# Designing a minibinder against an IS110 family transposase

An arginine stands out at this site on the IS110 family transposase of Bacillus cereus. It sits in a helix, offering a charged tip for polar partners and a long stem for packing, with phenylalanines, a methionine and a glutamate nearby.

Target sequence: MRLFVAIDVSFEKLDVCFLDSHDTVLKEICLSNDVNGANAIKEDVLHFHQLYNYKKIVIGMESTSVYSFRPSMFLTEDKDLRALDVEVVVQNPKAIHRYKKLFEEDKTDKIDAFRIADFLRIGTNTHDTNGKPVSSLLHG

Starting binder: MITETDLEYIEYTVKQYGVRAEASERDGERGLRLRDRRGNELFLPFSLPLEAIFAAAREFARRAAQ

This is the structural model for those sequences.
């Protein structure tokens, strides 16, 4: 089983969706874009992993501004998440935009976070913050 | 422009790798001073693009952990 965590990043907020590989939405939450909010994401990842022992955890975000560097760096460099081999990816905004347009839905920030998580789940054109392809999302 | 929140993110992140981050001044320019446990230092002026400040801080912390 795999966990996908999507973060829609804005200047003041992080909109987060926790989605598993069985298409179950485990949690949706809006947090502040600061250390406390990023730490809350970390704690939820650790909690769900303790419960379900995922084979792989992928955290993804759309970079529409420089403020995505905040959660991206925090989560990528976190020692506890690195120990779990968590992959952090920043999606090309144009690729995510094209994907969202396929559904043509009037949506809240909550739905946008879900669509980012769903895009990560399919694994198309995804690389982590180190430029490495996210191999856990590729299926034969 | 770097904000206090950006600095808090950097400080919280790099300290896990034994790196201290403080606002400082050098040659009349405000910036971020990074120091590791081995005495290496890096000064990042706040005039740098935010992306460059984050990237350099991340790299400095990774080197400190090697």
């Amino acid at each position: 089983m795999r966990l996908f965590v999507a973060i829609d990043v804005s200047f003041e907020k992080l909109d987060v969706c926790f989605l598993d590989s069985h298409d179950t939405v485990l949690k949706e939450i809006c947090l502040s874009n600061d250390v406390n909010g990023a730490n809350a994401i970390k704690e939820d990842v650790l909690h769900f992993h303790q419960l379900y022992n995922y084979k792989k955890i992928v955290i993804g975000m759309e970079s529409t501004s420089v403020y995505s560097f905040r959660p991206s760096m925090f989560l990528t460099e976190d020692k506890d998440l690195r120990a779990l081999d968590v992959e952090v990816v920043v999606q090309n905004p144009k690729a995510i935009h094209r994907y969202k347009k396929l559904f043509e839905e009037d949506k809240t920030d909550k739905i946008d976070a879900f669509r980012i998580a769903d895009f990560l789940r399919i694994g198309t054109n995804t690389h982590d913050t180190n430029g490495k392809p996210v191999s856990s999302l590729l299926h034969g | 422009m770097i904000t206090e929140t950006d600095l808090e993110y950097i400080e919280y992140t790099v300290k896990q790798y034994g790196v201290r981050a403080e606002a400082s001044e050098r040659d009349g320019e405000r910036g971020l001073r990074l120091r590791d446990r081995r005495g290496n230092e890096l000064f990042l002026p706040f005039s740098l693009p935010l992306e460059a400040i984050f990237a350099a801080a991340r790299e400095f912390a990774r080197r400190a952990a090697q």

The 66-residue binder meets this arginine, Arg70, and its neighbours mainly through two helices. Every complex here is a model, and every binding outcome is a prediction drawn from those models. Each mutant is built on and compared with the template, the best design so far.

## 1. Asp6Asn + Ile10Arg

What happens when the binder's first helix loses an acid and gains a base?

Prediction: The modelled interface deteriorates sharply, and no reliable pose emerges. In the template, Asp6 forms a salt bridge with target Arg70, and Ile10 rests on target Met73. Charge pairing and nonpolar packing may both suffer.

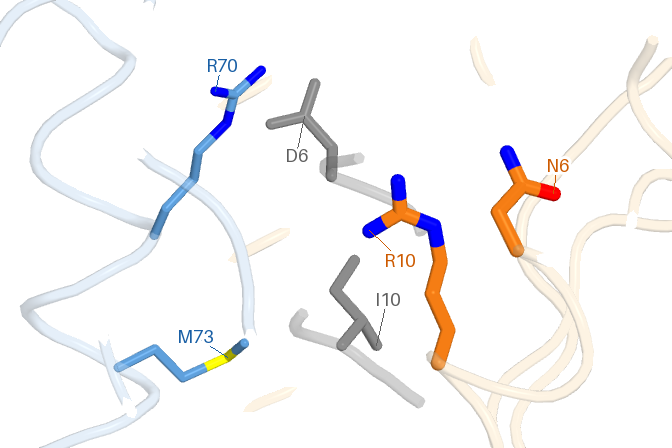
Asp6Asn + Ile10Arg is laid onto the template's pose near target Arg70 and Met73, with old side chains gray, new ones orange and target residues blue. Dashes in these pictures mark polar contacts in a single prediction; the text follows the consensus of the predictions, so the two can differ.

## 2. Tyr9His + Arg62Gly

How does the binder fare with a smaller ring at 9 and no side chain at 62?

Prediction: A large deterioration leaves the modelled interface unsettled. Tyr9, in the first helix, hydrogen-bonds to target Asn33 and the Asp34 backbone while packing against Val35, Ala38, Arg70 and Phe74. Arg62, in the second, pairs with target Glu77. Histidine probably fills less space, and glycine cannot form a salt bridge.

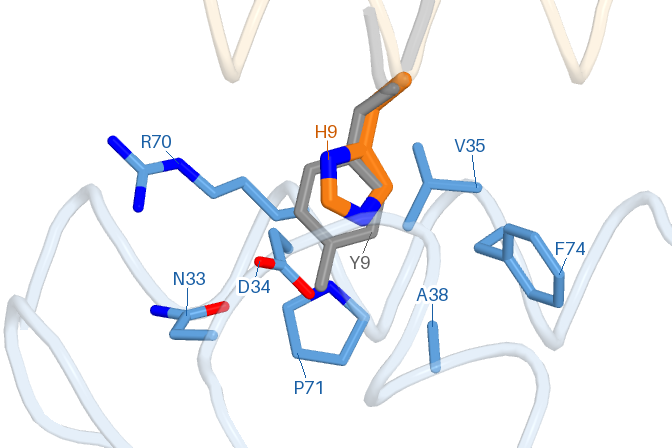
Tyr9His is shown with target Asn33, Asp34, Val35, Arg70 and Phe74.

## 3. Tyr17Leu + Phe54Met

Can aliphatic side chains replace a ring in each helix?

Prediction: The modelled interface deteriorates greatly, with no trustworthy placement. Tyr17 had hydrogen-bonded to the backbone of target Glu77, which leucine's side chain cannot do. Phe54 had lain against target Phe69, Arg70 and Met73, a surface that may prefer a flat ring. Either edit could be responsible.

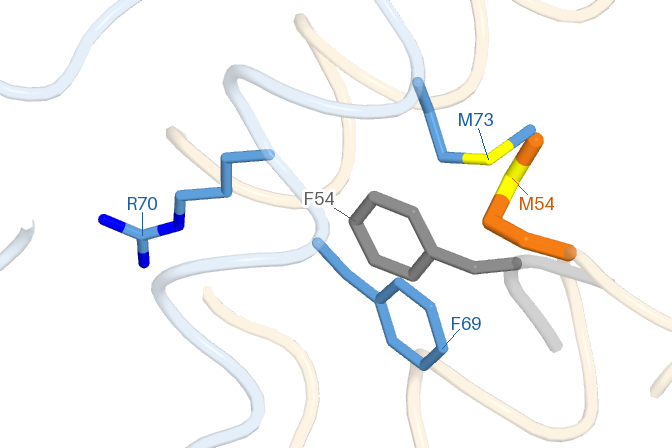
Phe54Met is shown with target Phe69, Arg70 and Met73.

## 4. Tyr9Phe + Tyr17Phe

What if both tyrosines keep their rings but shed their hydroxyls?

Prediction: The modelled interface deteriorates. Phe9 retains most of the packing but loses the hydrogen bonds to target Asn33 and Asp34. Phe17 still touches target Glu77, without the backbone bond or the contact with Lys79. At least one hydroxyl seems to matter.

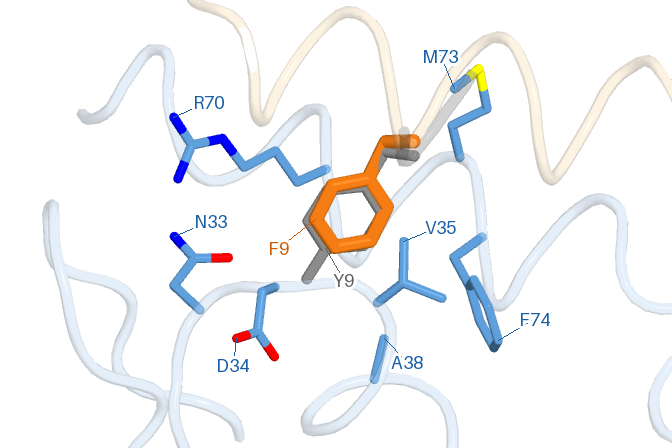
Tyr9Phe is shown with target Asn33, Asp34, Val35, Arg70 and Phe74.

## 5. Asp6Trp + Glu51Arg

What follows from exchanging two binder acids for larger residues?

Prediction: The modelled interface deteriorates severely, and the pose becomes uncertain. Tryptophan cannot reproduce Asp6's salt bridge with target Arg70. Glu51, in the second helix, had packed against target Phe69, and its replacement may add unwelcome positive charge near Arg70.

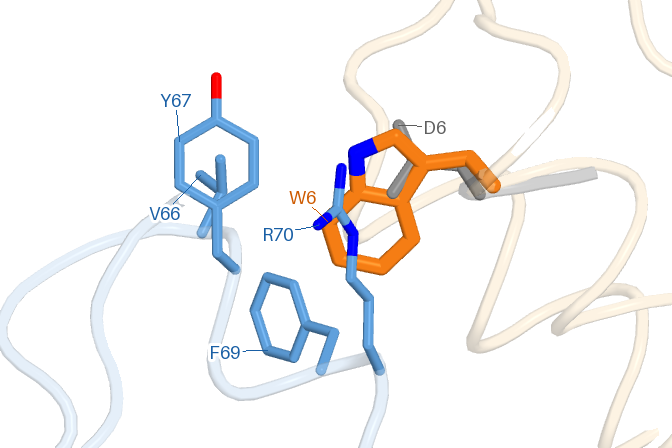
Asp6Trp is laid onto the template's pose near target Tyr67, Phe69 and Arg70.

## 6. Asp6Ser + Arg58Lys

How do serine and lysine serve at two salt-bridging positions?

Prediction: The modelled interface deteriorates substantially. Ser6 keeps only a hydrogen bond to target Arg70. Lys58, in the second helix, touches target Glu77 but lacks arginine's salt bridge to it and the hydrogen bonds to target Thr129 and Asn130. Positive charge alone does not preserve that pairing here.

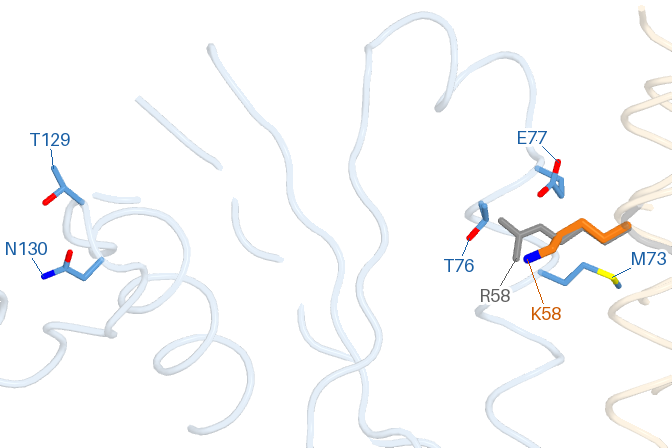
Arg58Lys is shown with target Glu77, Thr129 and Asn130.

## 7. Arg58Glu

What does reversing the charge at binder position 58 do?

Prediction: This single edit makes the modelled interface deteriorate sharply, with no dependable pose. An acid replaces the salt-bridge partner of target Glu77, so attraction plausibly turns into repulsion.

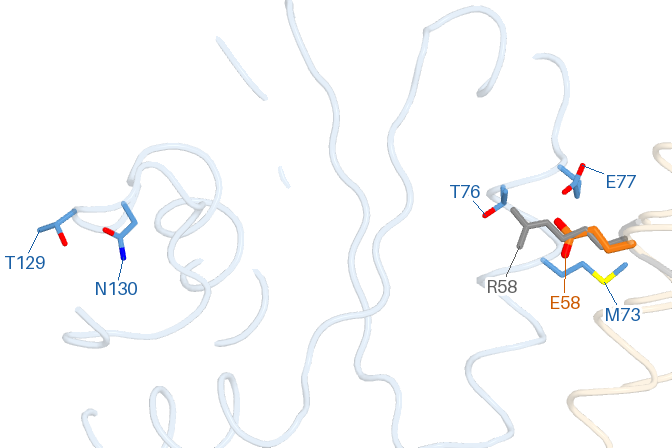
Arg58Glu is shown with target Met73, Glu77, Thr129 and Asn130.

## 8. Gln16Met + Glu51Tyr

How does the target receive a more hydrophobic residue on each binder helix?

Prediction: A large deterioration of the modelled interface follows. Met16 packs on target Asp78 and Lys79 but gives up glutamine's hydrogen bond to the Lys79 backbone, while binder Tyr17 slips off Lys79. Tyr51 touches target Phe69, as glutamate did. These modest shifts do not explain so large a decline.

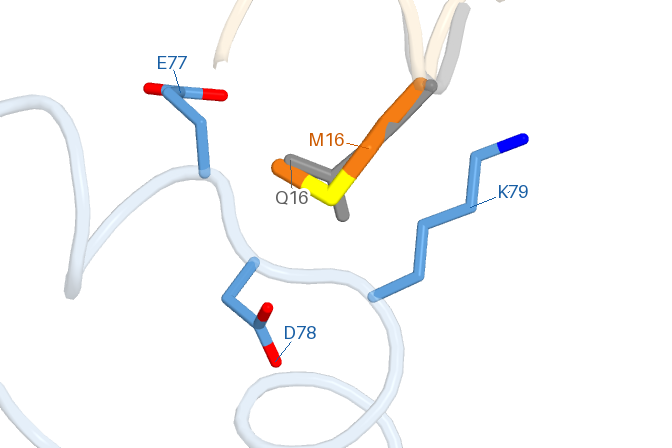
Gln16Met is shown with target Glu77, Asp78 and Lys79.

## 9. Glu51Val + Arg58Met

What if two charged residues in the second helix become nonpolar?

Prediction: The modelled interface deteriorates. Val51 maintains contact with target Phe69, and Met58 packs against target Met73 and Glu77. Arginine's salt bridge and hydrogen bonds disappear, however, and the added packing apparently does not compensate for the combined changes.

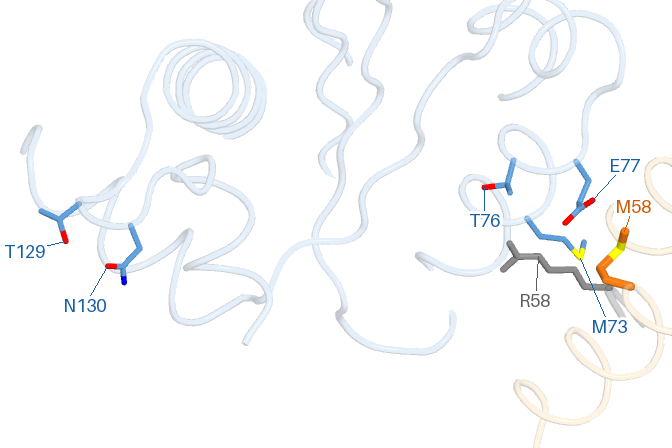
Arg58Met is shown with target Met73, Glu77, Thr129 and Asn130.

## 10. Tyr9Arg

Can arginine take over tyrosine's mixture of packing and hydrogen bonding?

Prediction: The modelled interface deteriorates drastically, and the binder cannot be placed with confidence. Tyr9's ring had nestled among target Val35, Ala38 and Phe74. Arginine probably suits these nonpolar neighbours poorly, and it brings like charge toward target Arg70.

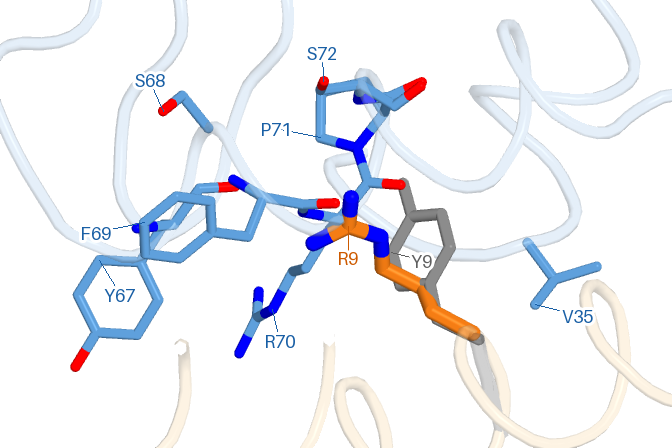
Tyr9Arg is laid onto the template's pose near target Val35, Tyr67, Phe69 and Arg70.

## 11. Tyr17Met + Phe54Asp

What happens when these binder rings give way to a flexible chain and an acid?

Prediction: The modelled interface deteriorates heavily, leaving no credible pose. Methionine lacks the hydroxyl that bonded to the backbone of target Glu77. Aspartate might seem a partner for target Arg70, but it likely covers Phe69 and Met73 poorly.

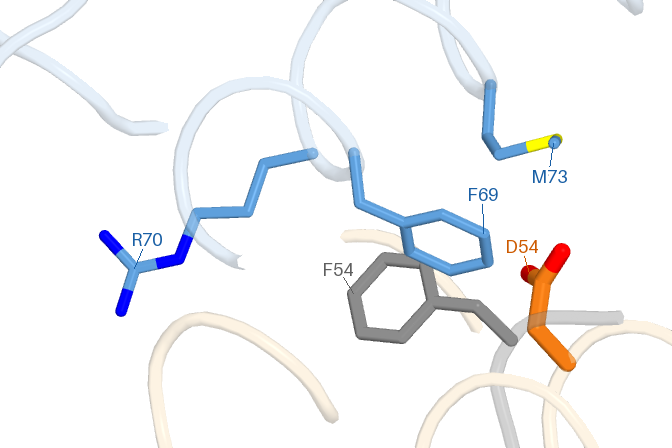
Phe54Asp is shown with target Phe69, Arg70 and Met73.

## 12. Phe54Trp

How does a larger ring fit at binder position 54?

Prediction: The modelled interface deteriorates. Trp54 still reaches target Phe69 and Met73 but leaves Arg70, and binder Ile10 and Thr13 both lose Met73. The extra bulk seems to disturb how the neighbouring helix sits.

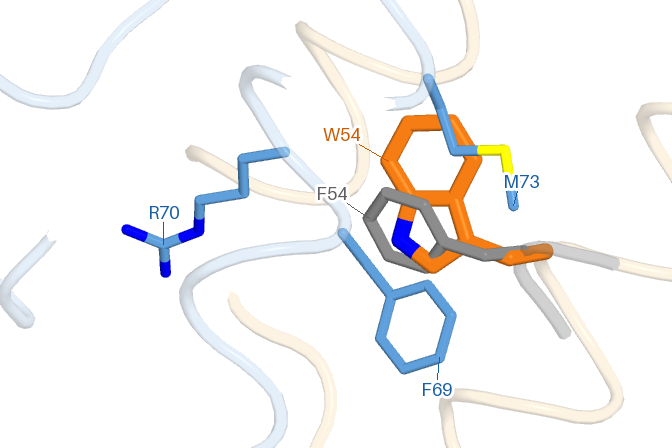
Phe54Trp is shown with target Phe69, Arg70 and Met73.

## 13. Arg58Phe + Arg62Gln

What if both interface arginines of the second helix become neutral?

Prediction: The modelled interface deteriorates steeply, and its geometry is unresolved. Glutamine would relieve the like-charge encounter between binder Arg62 and target Arg82, but neither replacement can form a salt bridge with target Glu77, probably the greater cost.

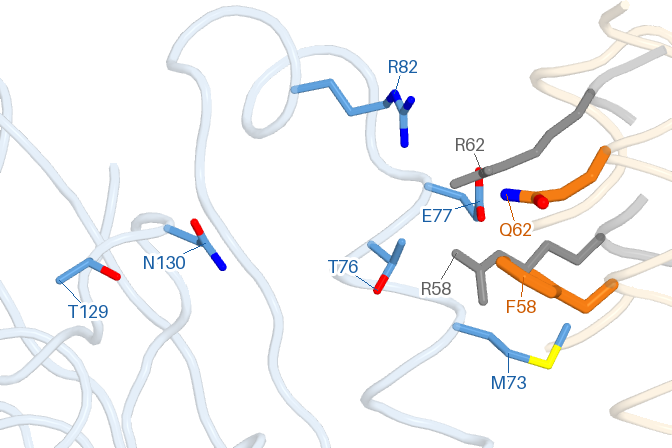
Arg58Phe + Arg62Gln is shown with target Met73, Glu77 and Arg82.

## 14. Gln16Arg + Glu51Phe

How does a base at binder position 16 combine with a ring at 51?

Prediction: A major deterioration of the modelled interface leaves no convincing pose. Arg16 may repel target Lys79, whose backbone glutamine had bonded. Phe51 replaces an acid beside target Phe69, and its share of the effect is unknown.

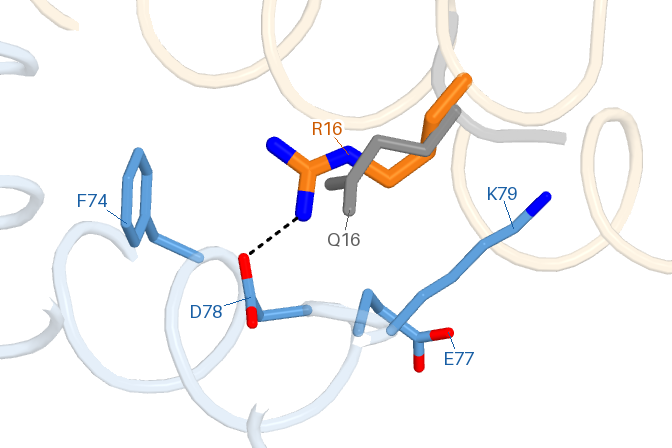
Gln16Arg is shown with target Glu77, Asp78 and Lys79.

## 15. Ser47Thr

What does an extra methyl group do in a binder loop?

Prediction: The modelled interface improves, and this mutant becomes the template. Neither serine nor threonine makes steady contact with the target, so contacts do not explain the gain. Threonine's branching might steady the loop before the second helix.

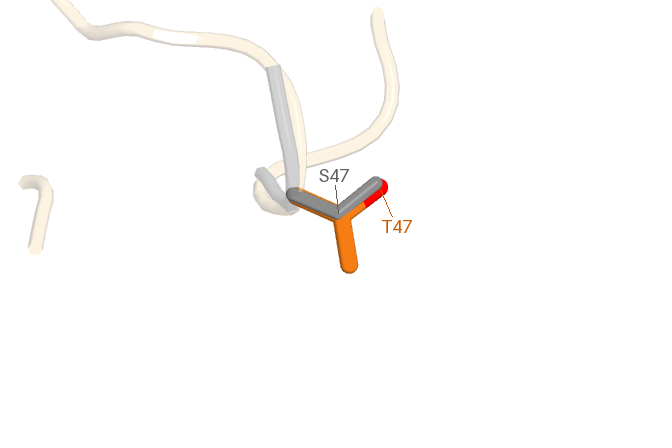
Ser47Thr is shown with no target residue near enough to draw.

## 16. Tyr12His + Leu50Val

How does a smaller side chain on each helix work out?

Prediction: The modelled interface improves, and both edits join Thr47 in the template. His12 preserves tyrosine's packing on target Val35 and Phe74. Val50 meets target Phe69, whereas Leu50 had no steady contact in the preceding template. Binder Tyr17 also trades packing on target Glu77 for a hydrogen bond. A closer fit may help, though neither edit is tested alone.

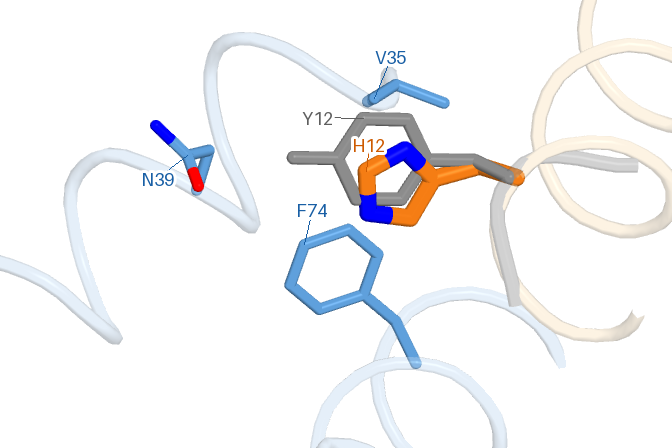
Tyr12His is shown with target Val35, Asn39 and Phe74.

## 17. Thr13Leu + Gln16Leu

What happens when two polar residues of the first helix become leucines?

Prediction: The modelled interface improves, and both edits are kept. Leu13 retains threonine's contact with target Glu77 but leaves Met73. Leu16 also packs on Glu77 and keeps a main-chain hydrogen bond to target Lys79. Glutamine's side-chain bond is lost, as are binder Tyr17's contacts with Lys79 and the Glu77 backbone. Together, the leucines may shelter glutamate's nonpolar stem.

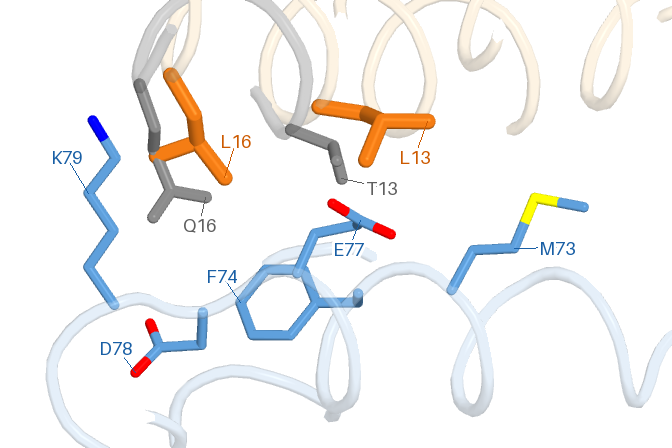
Thr13Leu + Gln16Leu is shown with target Met73, Glu77 and Lys79.

## What this target wants from a binder

The best design carries Tyr12His + Thr13Leu + Gln16Leu + Ser47Thr + Leu50Val. Its modelled interface is greatly improved over the start and is predicted with confidence.

Final binder: MITETDLEYIEHLVKLYGVRAEASERDGERGLRLRDRRGNELFLPFTLPVEAIFAAAREFARRAAQ

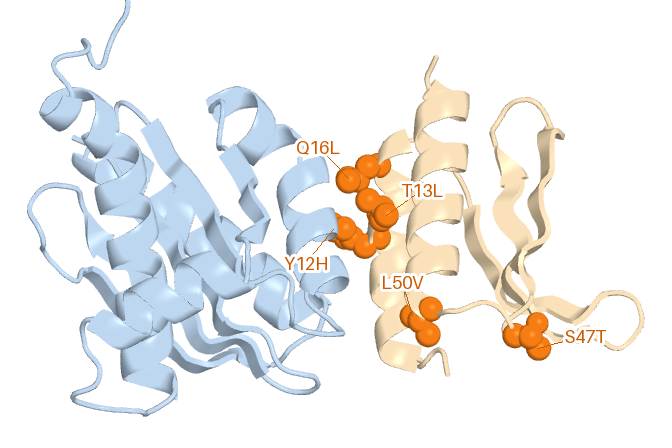
The whole final complex shows the target in pale blue, the binder in pale orange and the side chains changed from the start as orange spheres.

The predictions favor tyrosine at binder position 9, its ring among target Val35, Ala38 and Phe74 and its hydroxyl available to Asn33 and Asp34. They favor phenylalanine at 54, sized to cover target Phe69, Arg70 and Met73.

Around target Glu77, they favor binder arginines at 58 and 62, a hydrogen-bonding tyrosine at 17, and leucines at 13 and 16. Target Arg70 keeps its partners, binder Asp6, Thr3 and Thr5. Binder His12 rests on target Val35 and Phe74, and binder Val50 and Glu51 on target Phe69, while Thr47 appears to help indirectly. Many of these preferences rest on paired edits, so their individual weights remain uncertain.

The clearest things to avoid are an acid at binder position 58, arginine at 9 and tryptophan at 54. More tentatively, the predictions discourage giving up the salt bridges, the tyrosine hydroxyls or Glu51.